Side chains at the interface of a minibinder and a bacterial nucleotidyltransferase domain

Our target is a bacterial polymerase beta nucleotidyltransferase domain-containing protein.

Here is its sequence: MNDAAIREYHARRDRELRQEREALRLEVLESAREAIRRSAPLFPAIRAVYLFGSLLKPERFRPDSDVDVAIDCDDIEVETPFCRKLEEALERDVDLRPRIGAVARAVEQGGELCHEREIPGP

And here is the starting minibinder: SNEPLSEAEKDAGFAPVKKARRAAKGKSTAEARRRIRRALTEEQIELVRRYAEQSGFKRAIRVIEILDQ

Every structure and binding outcome that follows is a computer prediction, and none has been measured.

We begin with two binder mutations, glutamate 7 to asparagine and phenylalanine 14 to alanine. Relative to the starting design, this variant is predicted to bind far worse. Both positions sit in the first helix, where Glu7 forms salt bridges with the target's Arg84 and Lys85, and Phe14 rests against its Cys83, Arg84 and Glu87. Losing either the charge or the ring could be responsible, but the variant cannot be placed reliably on the target. The starting design remains the current lead.

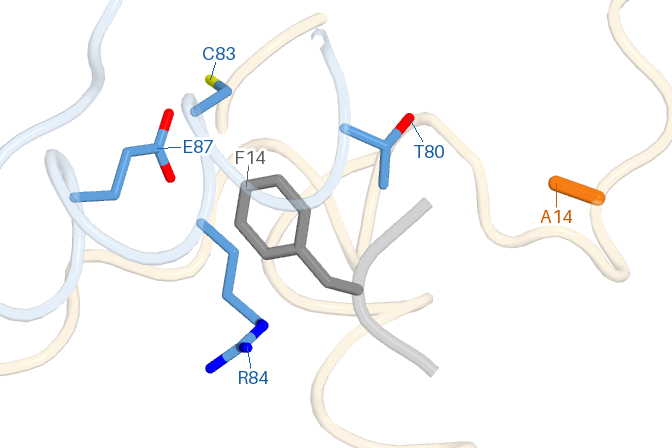
Phenylalanine 14 to alanine on the earlier pose, with the old side chain gray, the new one orange, and target Cys83, Arg84 and Glu87 blue. Only one of the repeated predictions is pictured each time, with dashes for its possible hydrogen bonds; a bond that most other predictions lack is treated as absent in the text.

In the fourth helix, arginine 59 to glutamine is expected to impair binding severely. The arginine hydrogen-bonds to the target's Glu91 backbone, lies against its Arg92 and pairs with its Asp93. Glutamine still touches Arg92 and bonds to that residue's backbone, apparently a poor exchange.

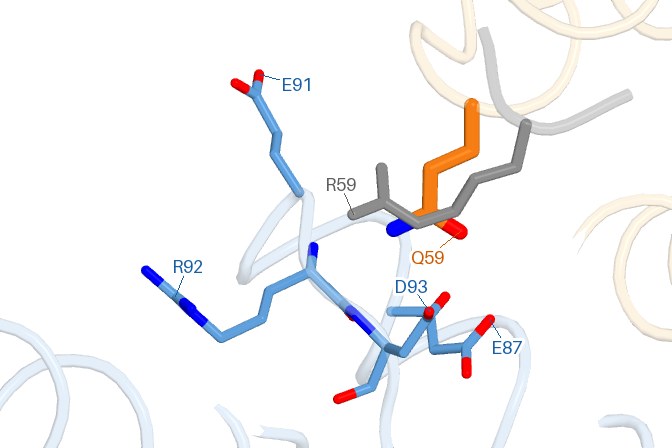
Arginine 59 to glutamine, beside target Glu91, Arg92 and Asp93.

For phenylalanine 14 to isoleucine with lysine 25 to arginine, the prediction is a large loss of binding. Lys25, in a loop, pairs with target Asp66, and arginine preserves that charge. Suspicion therefore falls on replacing the flat ring with a smaller, branched side chain, though we have no dependable structure to check.

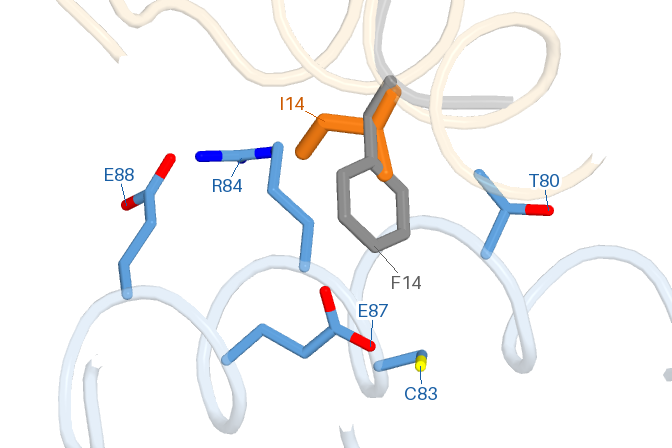
Phenylalanine 14 to isoleucine on the earlier pose, near target Cys83, Arg84 and Glu87.

The next step combines lysine 10 to glutamate, phenylalanine 14 to serine and alanine 15 to glycine. As modelled, this variant behaves as a badly compromised binder, with no settled placement. Lys10 lies against the target's similarly charged Arg84, so an acid looks reasonable there. But serine removes the ring, and glycine may loosen the helix where Ala15 grazes target Thr80.

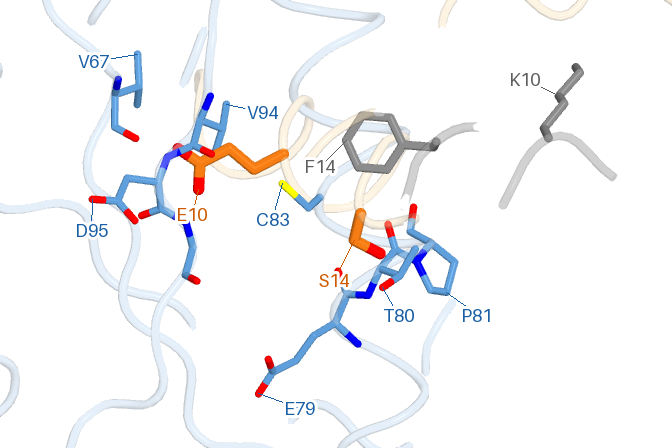
Phenylalanine 14 to serine and lysine 10 to glutamate on the earlier pose, near target Thr80, Pro81 and Cys83.

With aspartate 11 to serine and lysine 18 to glutamate installed, the binder is expected to be far inferior. Asp11 touches the target's Pro81 and pairs with its Arg84, while Lys18 pairs with its Glu87 and hydrogen-bonds to its Val94 backbone. The new contacts are uncertain, but neither salt bridge could survive, and Glu18 may repel Glu87.

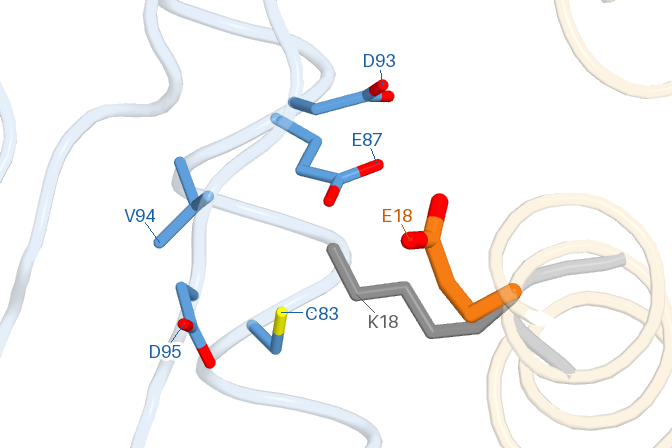
Lysine 18 to glutamate on the earlier pose, near target Glu87 and Val94.

For the binder carrying arginine 59 to lysine, predicted association is strongly disfavored relative to the current lead. Lysine keeps the charge that pairs with target Asp93, yet no convincing complex emerges. Positive charge alone seems insufficient here.

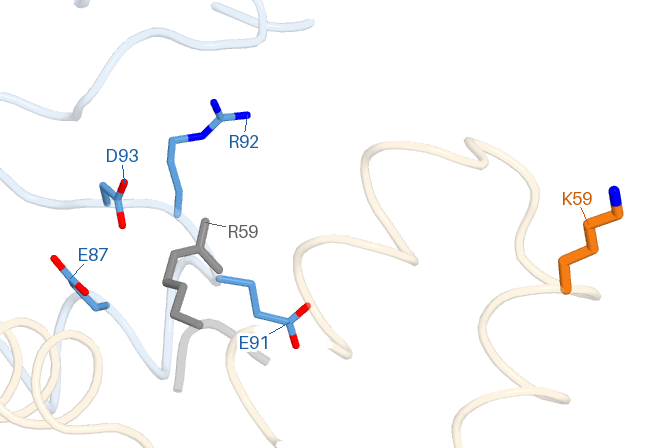
Arginine 59 to lysine on the earlier pose, near target Glu91, Arg92 and Asp93.

Relative to the current lead, the variant with arginine 59 to leucine is predicted to bind better. Leucine gives up the hydrogen bond and salt bridge and simply nestles against target Glu91 and Arg92. Charged residues have hydrocarbon stems, and leucine may fit these better than the polar side chains do. We carry Leu59 forward.

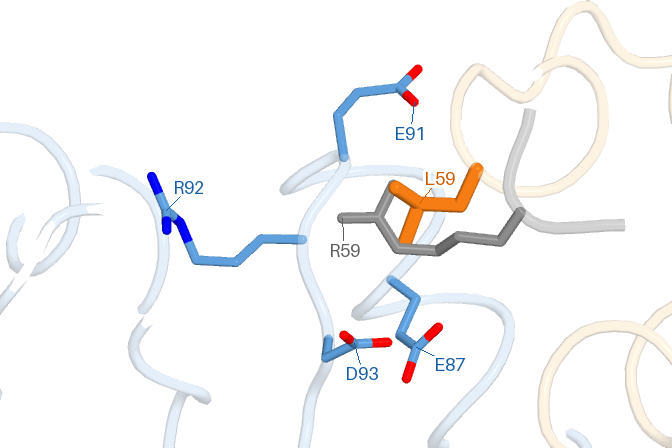
Arginine 59 to leucine, beside target Glu91, Arg92 and Asp93.

Phenylalanine 14 to tyrosine, together with leucine 59 to glutamate, is predicted to impair binding greatly. Tyrosine keeps the ring's contacts, reaches target Thr80 and adds a hydrogen bond to target Glu87. Glutamate loses leucine's packing and brings negative charge near target Asp93, making it the likelier culprit, although neither mutation is tested alone.

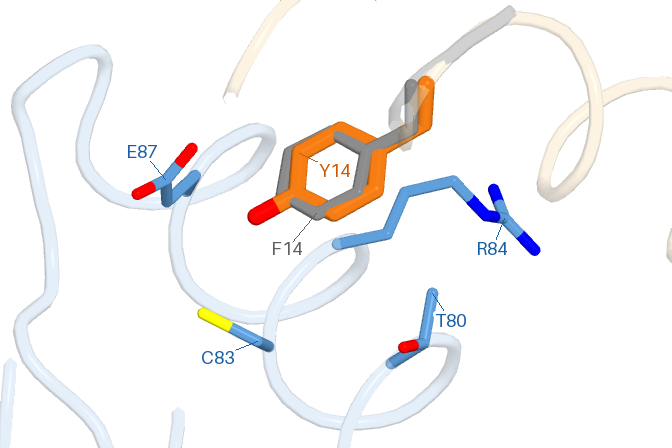
Phenylalanine 14 to tyrosine, among target Thr80, Cys83, Arg84 and Glu87.

For glutamate 7 to aspartate, phenylalanine 57 to methionine and leucine 59 to isoleucine together, the computed outcome is a large loss of binding. The shorter Asp7 holds target Arg84 but misses Lys85. Met57, in a loop, covers target Glu87 and Glu88 as phenylalanine does. Ile59 leaves the target's Glu91 and Arg92 and only brushes its Glu87 and Asp93. Reach and branching may both matter.

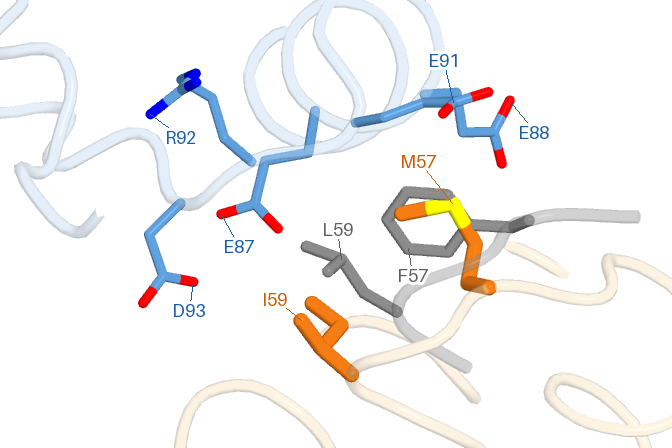
Phenylalanine 57 to methionine and leucine 59 to isoleucine, near target Glu87, Glu88, Glu91 and Arg92.

The variant with aspartate 11 to isoleucine and lysine 18 to arginine is modelled as a much weaker binder. Isoleucine cannot pair with target Arg84, and the bulkier arginine may not fit lysine's place by target Glu87 and Val94. Without a trustworthy structure, both remain guesses.

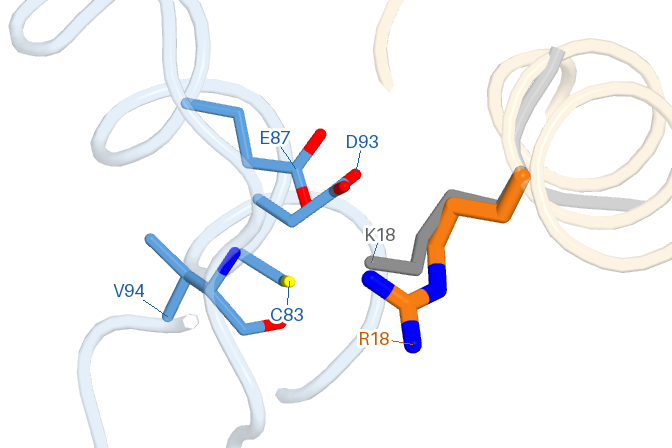
Lysine 18 to arginine on the earlier pose, near target Glu87 and Val94.

With arginine 21 to asparagine in place, the binder is predicted to be far poorer. Arg21 reaches from the first helix to pair with target Asp93. The variant's placement is unresolved, but a short, neutral side chain cannot make that salt bridge, which suggests the link matters.

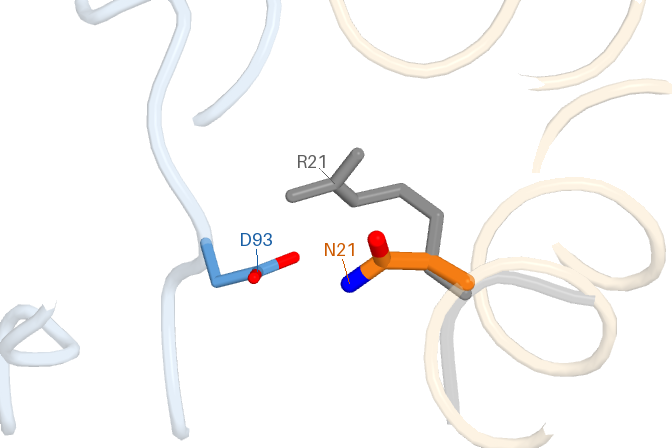
Arginine 21 to asparagine on the earlier pose, near target Asp93.

For the binder carrying glutamate 7 to leucine, computed association is much less favorable than for the current lead. Leucine offers no charge to target Arg84 and Lys85, and no clear binding mode appears. This basic patch seems to want an acid opposite it.

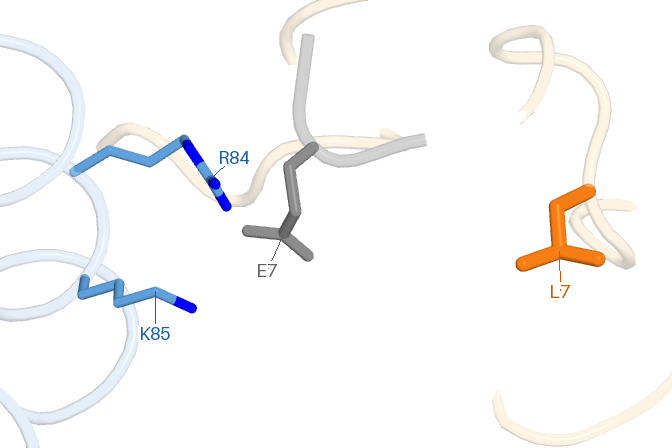
Glutamate 7 to leucine on the earlier pose, near target Arg84 and Lys85.

Compared with the current lead, the variant with aspartate 11 to isoleucine on its own is expected to bind far worse. Isoleucine still touches target Pro81, but the salt bridge to Arg84 goes. The binder's Lys10 also leaves Arg84, and its Glu7 loses target Lys85. Extra packing by binder Phe14 and Leu59 apparently cannot compensate.

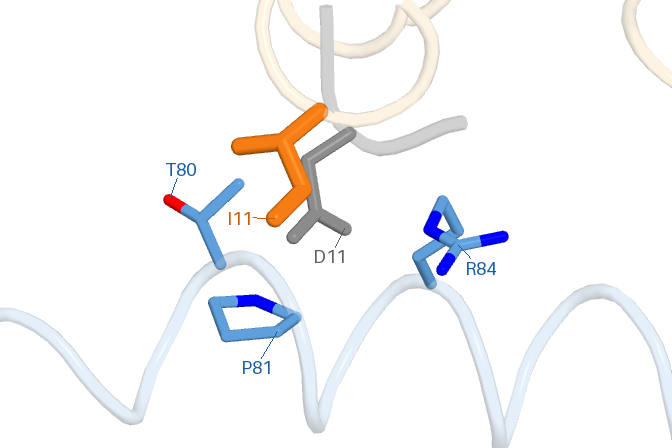
Aspartate 11 to isoleucine, beside target Thr80, Pro81 and Arg84.

Threonine 29 to valine with isoleucine 61 to lysine is predicted to improve binding. These positions, in the second and fourth helices, make no lasting target contact before or after. Elsewhere, binder Lys18 gains contact with target Cys83, and binder Lys25 loses its bridge to target Asp66. The contacts do not clearly explain the gain. Both mutations join the current lead.

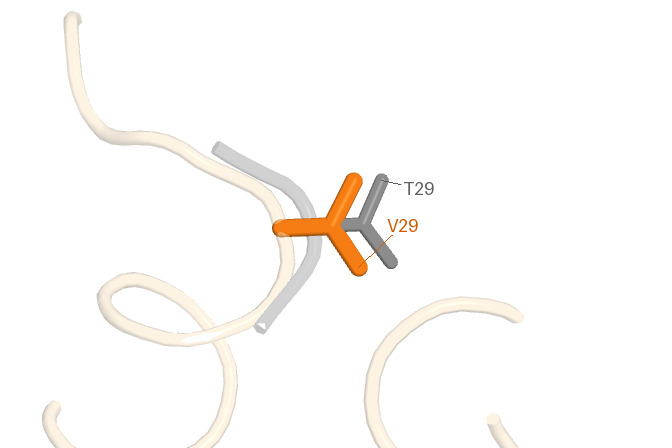
Threonine 29 to valine, with no target residue close enough to draw.

For lysine 58 to isoleucine, in the fourth helix, the prediction is a steep loss of binding. Lys58 leans on target Glu91 and makes a backbone hydrogen bond to it, whereas isoleucine keeps only the packing. The binder's Arg21, Tyr51 and Phe57 also lose contacts with target Glu87, Arg84 and Glu91, respectively, although Lys25 regains its bridge. The binder may be seated differently.

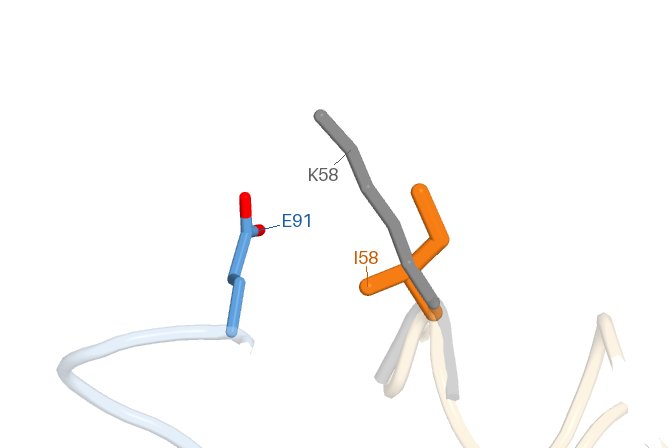
Lysine 58 to isoleucine, beside target Glu91.

The next step combines proline 16 to leucine, lysine 19 to arginine and, again, lysine 58 to isoleucine. As modelled, this variant behaves as an improved binder. Here Ile58 keeps both the packing and the backbone hydrogen bond with target Glu91, while binder Lys18 loses contact with target Cys83. Positions 16 and 19 never steadily touch the target. Removing proline may regularize the first helix, but we cannot apportion the credit. All three mutations go forward.

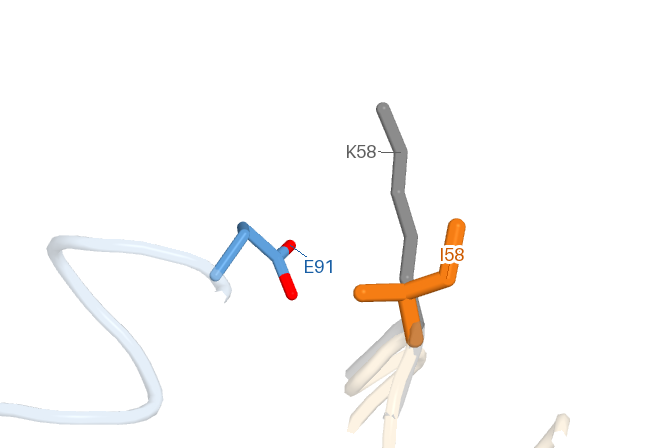
Lysine 58 to isoleucine within the triple mutant, beside target Glu91.

With phenylalanine 14 to lysine, glycine 56 to asparagine and leucine 59 to tyrosine installed, the binder is expected to be far inferior. Lysine would put positive charge where the ring meets target Arg84. Asparagine may strain the loop where glycine skims target Glu91, and tyrosine may crowd leucine's spot on target Arg92. No reliable complex is available to tell these possibilities apart.

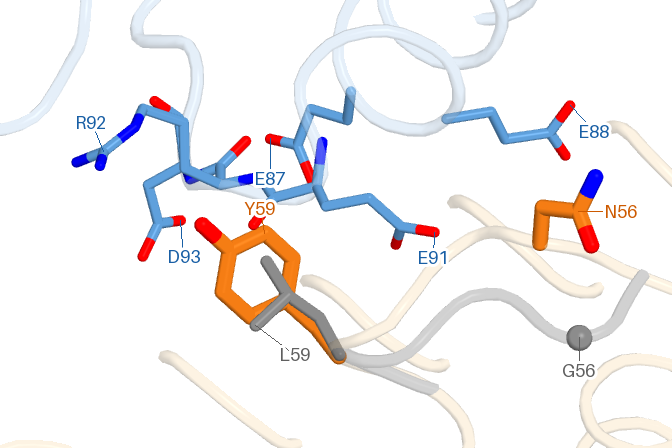
Leucine 59 to tyrosine and glycine 56 to asparagine on the earlier pose, near target Glu91 and Arg92.

The best design overall therefore carries Leu16, Arg19, Val29, Ile58, Leu59 and Lys61, and is predicted to bind far better than the start.

Here is its sequence: SNEPLSEAEKDAGFALVKRARRAAKGKSVAEARRRIRRALTEEQIELVRRYAEQSGFILAKRVIEILDQ

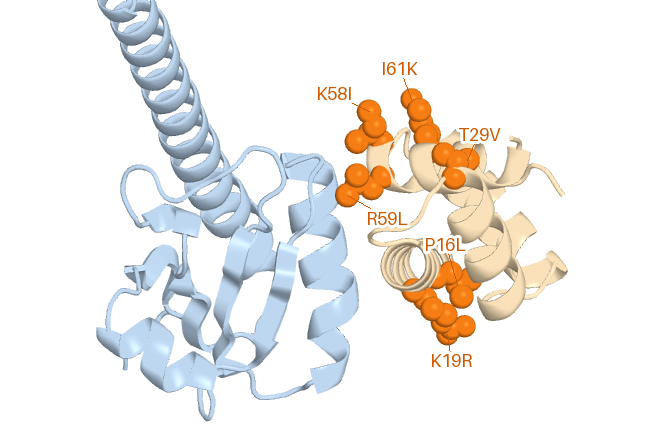
The final complex, with the target pale blue, the binder pale orange and the mutated side chains as orange spheres.

So what does this target want? The predictions favor acids at binder positions 7 and 11, facing target Arg84, with glutamate at 7 long enough to reach Lys85 too. They favor keeping phenylalanine at 14 against target Cys83, Arg84 and Glu87, and long, basic side chains at 18 and 21 facing its Glu87 and Asp93, although 14 and 18 are only ever mutated alongside other positions. The binder's aromatic Tyr51 and Phe57 stay around target Glu88. Against the target's loop at Glu91 and Arg92, the predictions prefer leucine at 59 and an intact backbone hydrogen bond at 58, where isoleucine is favored only alongside Leu16 and Arg19.

They argue against removing the first helix's salt bridges or its aromatic ring, and against glutamine or lysine at 59. Glutamate, isoleucine and tyrosine also look unpromising there, though that evidence comes only from combined mutations.